The target is a putative transcriptional regulator from Bacteroidota.

Target sequence: MDIKRVERISKALSDPSRIKILQSVSKKKTCLYCTEIGDIIDLAQPSISHHLKQLVDADLIISEKEGRSVKYRLNNEVIDDYTKFLTDLKV

Starting minibinder sequence: SNAPFLRLLNIIANILLEAAKKAPLSNKKQQALAATAIEAYYQLMRRFAREQKRKGIPLAPEAQRVYAKFKEARRLIKEKMRLSQ

The predicted pose of the binder on its target:
């Protein structure tokens, strides 16, 4: 994992709303839609869209177009990579 | 409402503080990666502390402990990076 990826992921995780979004997406066995996220966190839709963009730009979630809607799911590969990065720092 | 987030940050702070203590002087890449992660979380806690101060709200003890850990990690990793020059 290179320095730019570590910075991007670390900054994306450094926000309470983005952590709540990740936790919500993690709890769904299926993808989570933007409207469902709005029901879970108490923020206006433009703020939710900004947080989602930050998470997508860090590769922590994957956006997929489904008709006129966008759905989101965890990017487990990147989450595992960042977890391994943290774990390797302990040893 | 911030308690779960602070618990997660405390776990990360413990990991990064240990990483700053144990990072070998011979591994500049590991130092830079640790410093980059530490800086992101340190800046989060610094902004949070400044916002609480602006509102006149004392920083909660758990948040004080987490902030102190990132601050110390940042101090240690910067010193190692200086020594490894």
């Amino acid at each position: 994992m290179d320095i730019k990826r570590v910075e991007r992921i670390s900054k994306a995780l450094s926000d309470p709303s983005r952590i709540k979004i990740l936790q919500s997406v993690s709890k769904k066995k299926t993808c989570l839609y933007c409207t469902e996220i709005g029901d879970i966190i108490d923020l206006a839709q433009p703020s939710i869209s900004h947080h989602l963009k930050q998470l997508v730009d860090a590769d922590l979630i994957i956006s997929e177009k489904e008709g006129r809607s966008v759905k989101y799911r965890l990017n487990n590969e990147v989450i595992d990579d960042y977890t391994k990065f943290l774990t390797d720092l302990k040893v | 409402s911030n308690a779960p987030f602070l618990r997660l940050l405390n776990i990360i702070a413990n990991i990064l503080l240990e990483a700053a203590k144990k990072a070998p002087l011979s591994n500049k890449k590991q130092q830079a990666l640790a410093a980059t992660a530490i800086e992101a979380y340190y800046q989060l806690m610094r902004r949070f502390a400044r916002e609480q101060k602006r509102k006149g709200i004392p920083l909660a003890p758990e948040a004080q402990r987490v902030y102190a850990k990132f601050k110390e990690a940042r101090r240690l990793i910067k010193e190692k990076m200086r020594l490894s020059q």

All structures and effects on binding described here are computed, not measured.

## Tyrosine at 33

What does L33Y do in the binder's second helix? It is predicted to weaken binding relative to the starting design, which remains the baseline. Leu33 rests against the target's Ile3, Val6 and Phe85. Tyrosine keeps these partners and adds hydrogen bonds to the backbone of target Met1 and Ile3, but binder Thr36 loses target Val6. The larger ring may disturb the neighbouring fit.

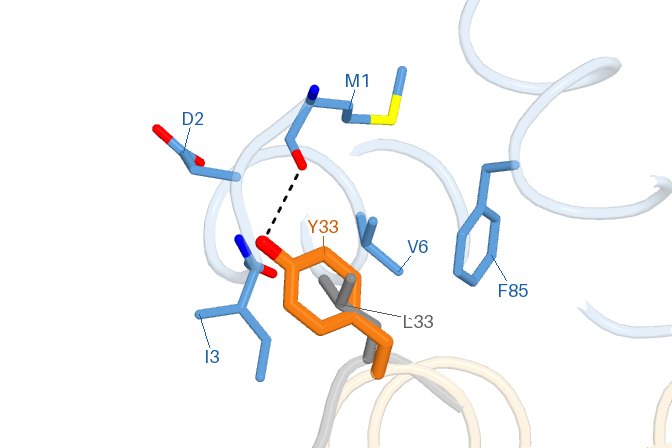
L33Y, with the old side chain in gray, the new in orange, and target Met1, Asp2, Ile3, Val6 and Phe85 in blue. In every panel, a dashed line is a polar contact in that particular model; the text counts only contacts that most of the models share.

## Phenylalanine at 33

How does L33F, a ring without the hydroxyl, compare? It ranks far lower than the baseline. The binder cannot be placed reliably, so its new contacts are unknown. Hydrophobicity alone seems insufficient for the patch that leucine occupies.

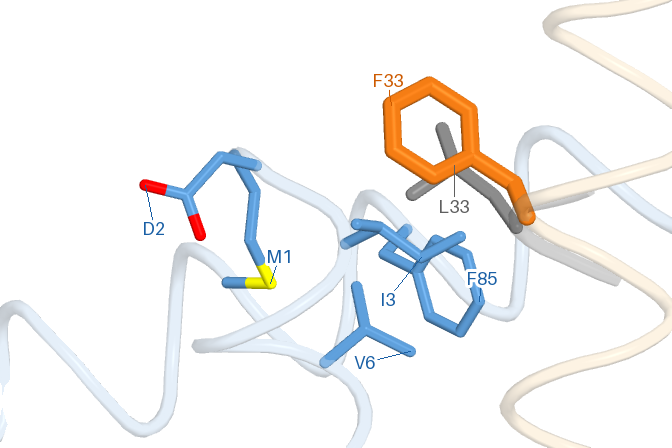
L33F beside target Ile3, Val6 and Phe85.

## Isoleucine at 30

What follows from Q30I in the second helix? The predicted effect is strongly negative. Both glutamine and isoleucine only graze target Leu89, so the contacts do not explain the result.

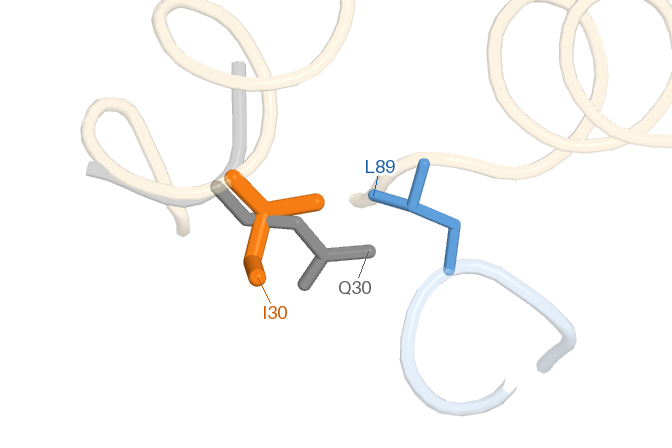
Q30I beside target Leu89.

## Asparagine at 41

How does Y41N fare, further along that helix? It is predicted to be very damaging. Binder Tyr41 lies against target Ser10 and hydrogen-bonds to target Tyr82, whereas asparagine yields no dependable model of the complex. It may be too short to span the same gap.

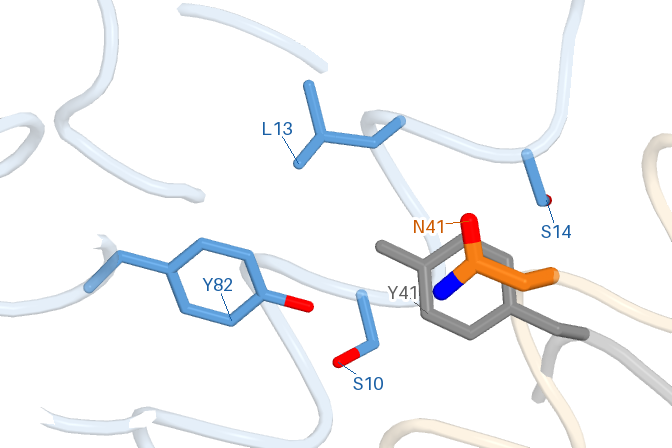
Y41N with target Ser10, Leu13, Ser14 and Tyr82.

## Isoleucine at 33, leucine at 41

What about the pair L33I/Y41L? This candidate ranks far lower, and its placement is uncertain. Isoleucine changes the branching at a packing position, and leucine cannot make the hydrogen bond to target Tyr82. Either substitution, or both, could be responsible.

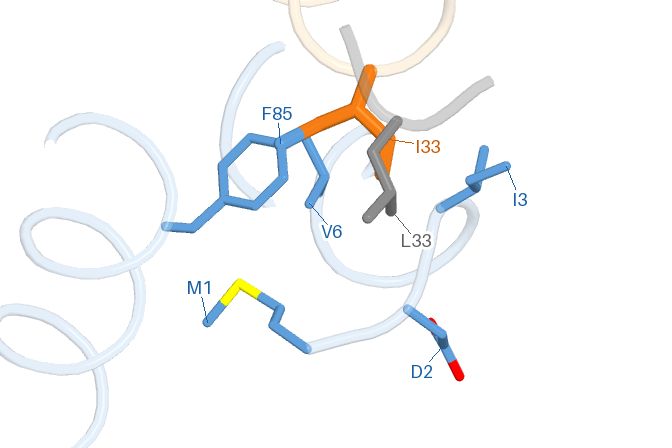
L33I with target Ile3, Val6 and Phe85.

## Isoleucine at 23

Does A23I, in a binder loop, make a difference? It is predicted to strengthen binding and joins the baseline. Alanine has no persistent partner, while isoleucine brushes target Leu89 and Val91, and binder Lys22 settles against Val91. The added bulk may extend the edge of the interface.

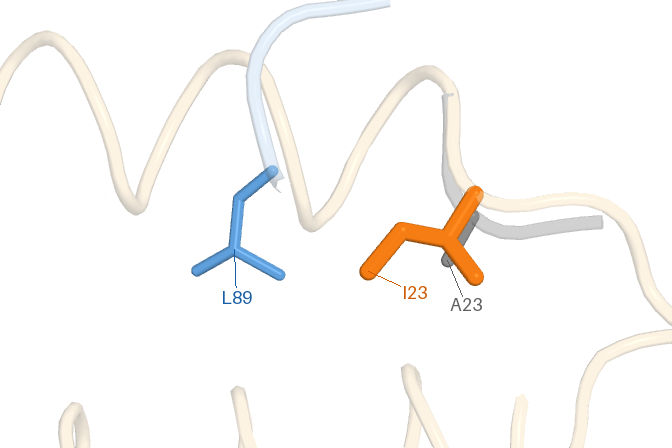
A23I near target Leu89.

## Glutamine at 33

What happens with the polar substitution L33Q? It is predicted to weaken binding greatly. Glutamine keeps target Phe85 and hydrogen-bonds to the backbone of target Met1, but gives up Ile3 and Val6. Binder Ala34 also loses target Leu89. The new hydrogen bond apparently cannot repay the lost hydrophobic packing.

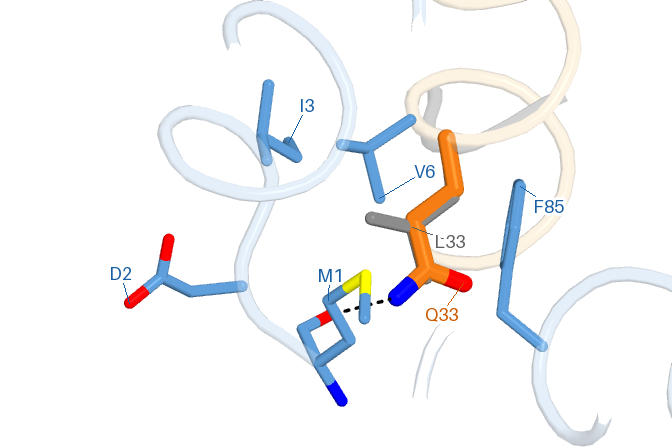
L33Q among target Met1, Ile3, Val6 and Phe85.

## Aspartate at 15

How does the first helix respond to I15D? The substitution is predicted to be advantageous and is carried forward. Isoleucine touches target Leu86 and Lys90, while aspartate leaves Leu86 and forms a salt bridge with Lys90. Binder Leu16, Glu18 and Gln30 now meet target Leu86, Lys90 and Leu89 respectively, though binder Lys22 loses target Val91. Pairing opposite charges probably helps, with a neighbour taking over the hydrophobic contact.

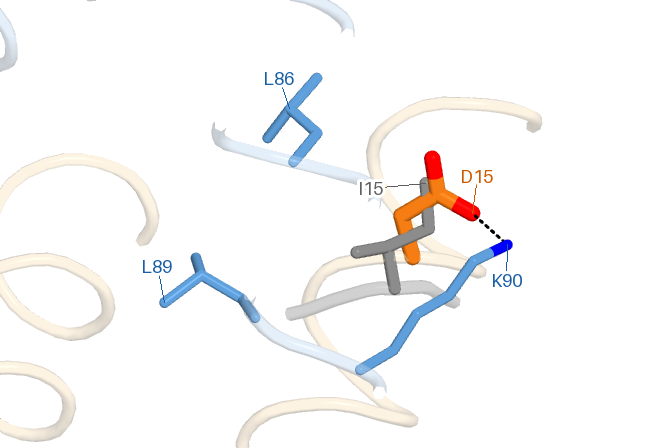
I15D with target Leu86, Leu89 and Lys90.

## Glutamine at 9, histidine at 41

Where does L9Q/Y41H rank? It ranks lower than the baseline and is set aside. Binder Leu9 touches target Ile19, but Gln9 finds no stable partner, and binder Leu8 loses Ile19 too. His41 retains target Leu13 and the hydrogen bond to Tyr82 but loses Ser10. These losses may outweigh new contacts from binder Ile12 and Asp15 to target Leu86, although the substitutions cannot be judged separately here.

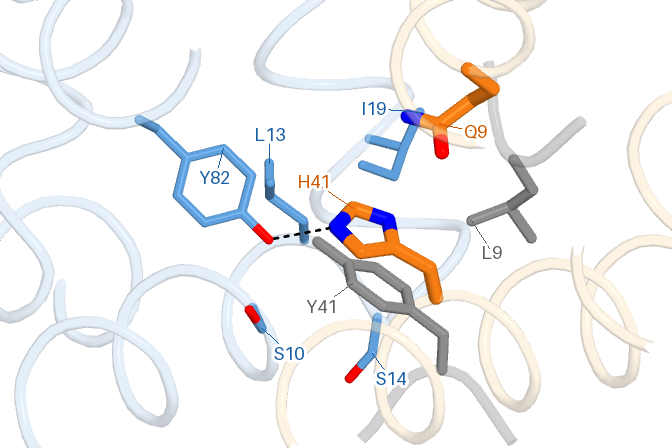
L9Q/Y41H with target Ser10, Leu13, Ser14, Ile19 and Tyr82.

## Glutamine at 9, glycine at 44

Where does L9Q/L44G rank? It ranks higher, and both substitutions enter the baseline. Gln9 trades packing against target Ile19 for a hydrogen bond to the backbone of target Leu13. Gly44 keeps little of leucine's contact with target Ser14.

Binder Pro4 gains target Gln23, and binder Phe5 gains target Ser14 and Asp15. Meanwhile, binder Leu33 and Thr36 lose target Val6, and the backbone of binder Ala40 loses its hydrogen bond to Ser14. Together, the substitutions may let the start of the first helix sit closer.

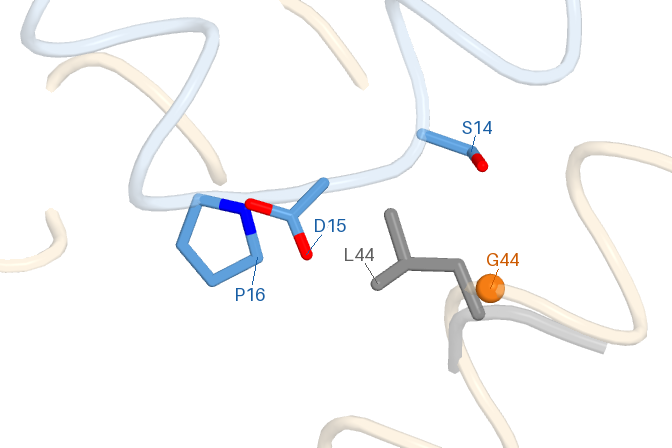
L44G near target Ser14, Asp15 and Pro16.

## Phenylalanine at 16

What does the extra bulk of L16F bring? The ranking hardly moves, and Leu16 stays. Leucine contacts target Leu86, while phenylalanine also reaches Phe85 and Leu89. Binder Leu33 regains target Val6, but binder Ala34 loses target Leu89. Broader contact need not mean stronger predicted binding.

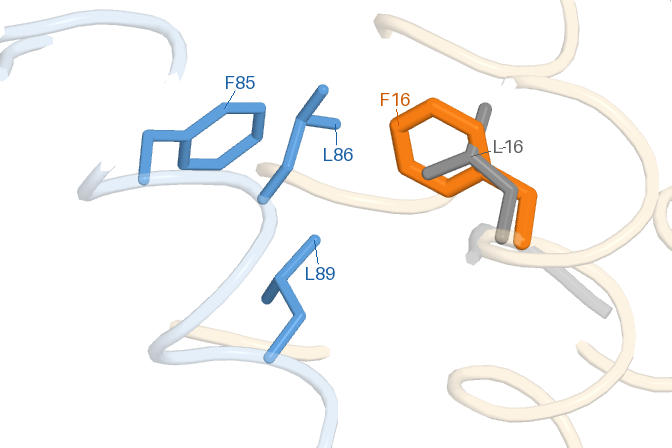
L16F against target Phe85, Leu86 and Leu89.

## Glutamate at 47

What comes of reversing a second-helix charge with R47E? It is predicted to be tolerated, with no gain over the baseline. Arginine hydrogen-bonds to target Ser14 and glutamate makes no lasting contact, suggesting that this bond contributes little.

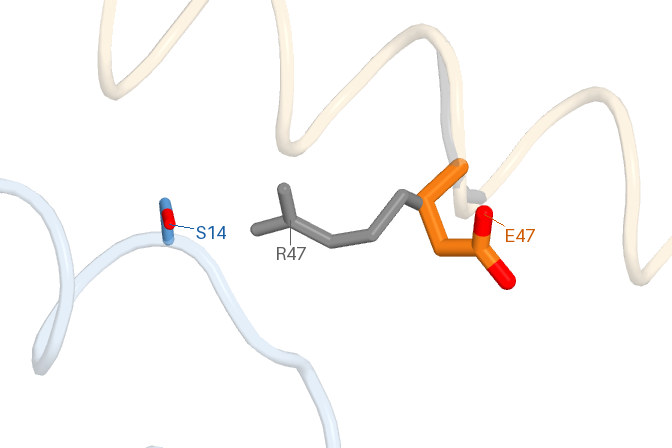
R47E near target Ser14.

## Lysine at 47

And if R47K keeps the positive charge? The predicted effect is neutral, so Arg47 remains. Lysine replaces the hydrogen bond to target Ser14 with a salt bridge to target Asp15. This position appears fairly indifferent to charge.

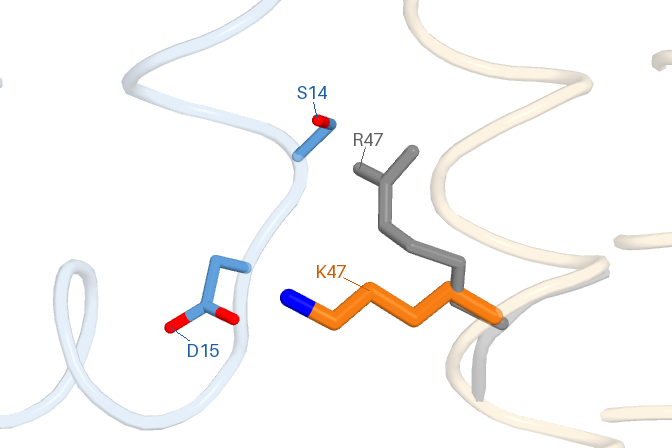
R47K with target Ser14 and Asp15.

## Glutamine at 22

How does K22Q fare at the end of the first helix? It ranks about level with the baseline and is not kept. Lysine skims target Lys90, and glutamine skims both Lys90 and Val91. Binder Gln30 loses a hydrogen bond to the backbone of target Asp88 without evident cost.

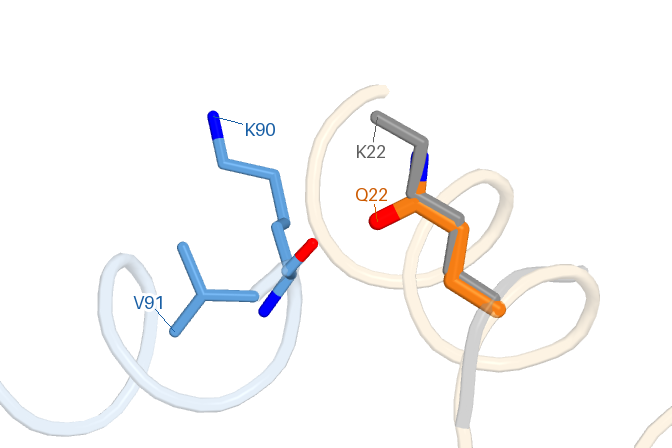
K22Q beside target Lys90 and Val91.

## Isoleucine at 16, serine at 37

What does L16I/A37S do across the two helices? Predicted binding is about the same, and the baseline stands. Ile16 has only faint contact with target Leu86, and binder Gln30 loses target Leu89. Ser37 keeps alanine's contact with target Phe85 and adds hydrogen bonds to target Ser10 and Tyr82. Gains and losses may cancel, or each may be small.

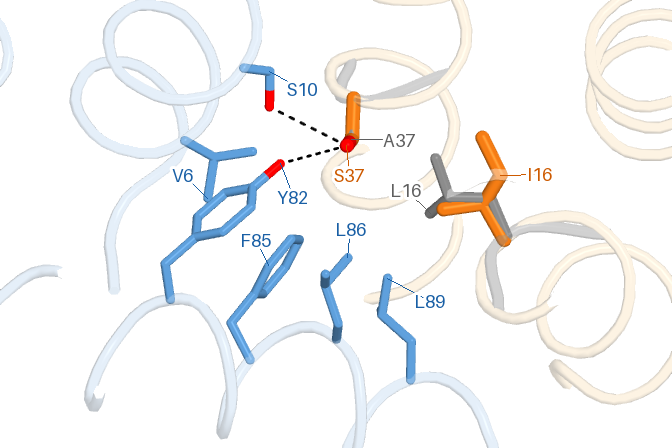
L16I/A37S with target Ser10, Tyr82, Phe85 and Leu86.

## Histidine at 41

How does Y41H behave as a single substitution? It is predicted to be tolerated without benefit, so Tyr41 stays. Histidine keeps target Ser10 and the hydrogen bond to Tyr82, but loses packing against Leu13, Ser14 and Tyr82. Binder Ile12 and Asp15 gain target Leu86, and binder Thr36 regains target Val6. This candidate differs from the lower-ranked L9Q/Y41H only by L44G, which suggests that glycine helps in that setting.

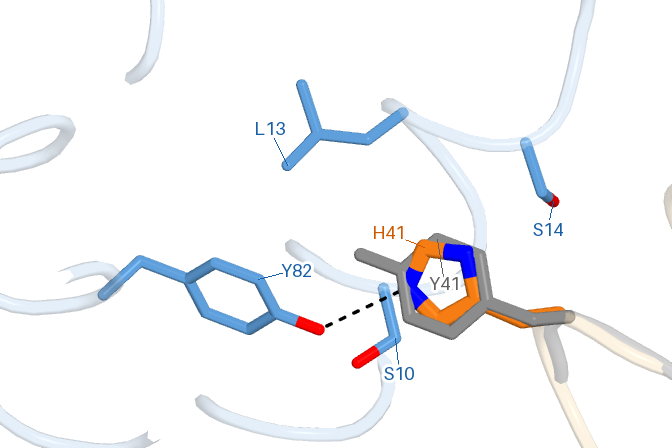
Y41H among target Ser10, Leu13, Ser14 and Tyr82.

## Leucine at 22

What is the effect of the hydrophobic substitution K22L? The ranking is essentially unchanged, and Lys22 is retained. Both side chains merely brush target Lys90, and the loss of binder Asp15's packing against that lysine has no apparent cost.

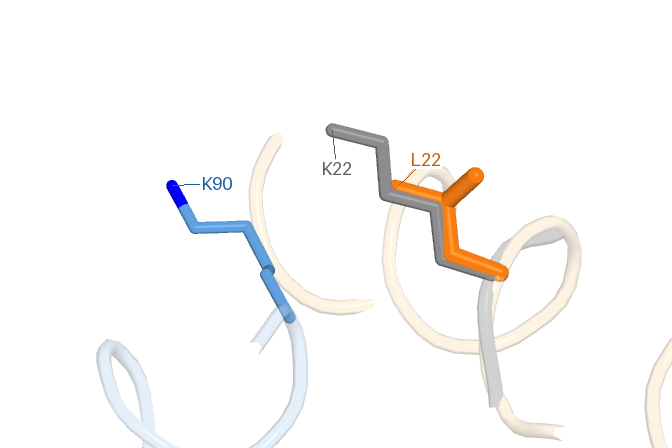
K22L near target Lys90.

## The resulting design

The best design carries L9Q/I15D/A23I/L44G. It ranks far higher than the start, and its interface is predicted with confidence.

Final sequence: SNAPFLRLQNIIANDLLEAAKKIPLSNKKQQALAATAIEAYYQGMRRFAREQKRKGIPLAPEAQRVYAKFKEARRLIKEKMRLSQ

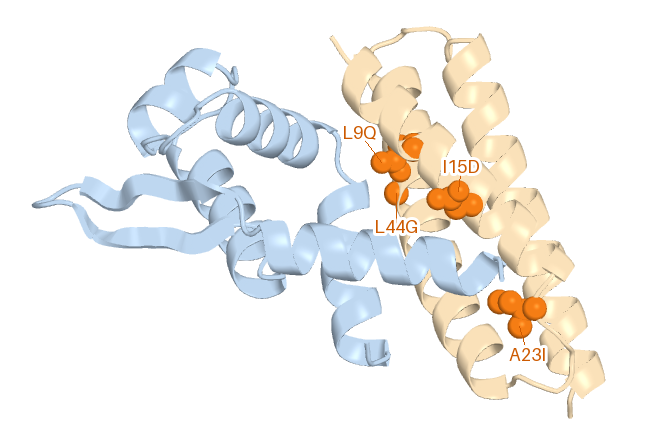
The whole final complex, with the target in pale blue, the binder in pale orange and the side chains that differ from the start as orange spheres.

## What this target wants

In the binder's second helix, the predictions favor leucine at 33 against target Ile3 and Phe85, and a ring at 41, tyrosine or in some settings histidine, that hydrogen-bonds to target Tyr82. In the first helix, they favor aspartate at 15 opposite target Lys90, with hydrophobic Leu16 and Ala19 covering target Leu86 and Leu89. Binder Phe5 and Leu8 cover the patch around target Ile19. Isoleucine at loop position 23 is also favored, as is glutamine at 9 together with glycine at 44.

The predictions argue against aromatic rings or glutamine at binder position 33, isoleucine at 30 and asparagine at 41, and against the pair L33I/Y41L. Binder positions 22 and 47 accept varied side chains with little predicted effect.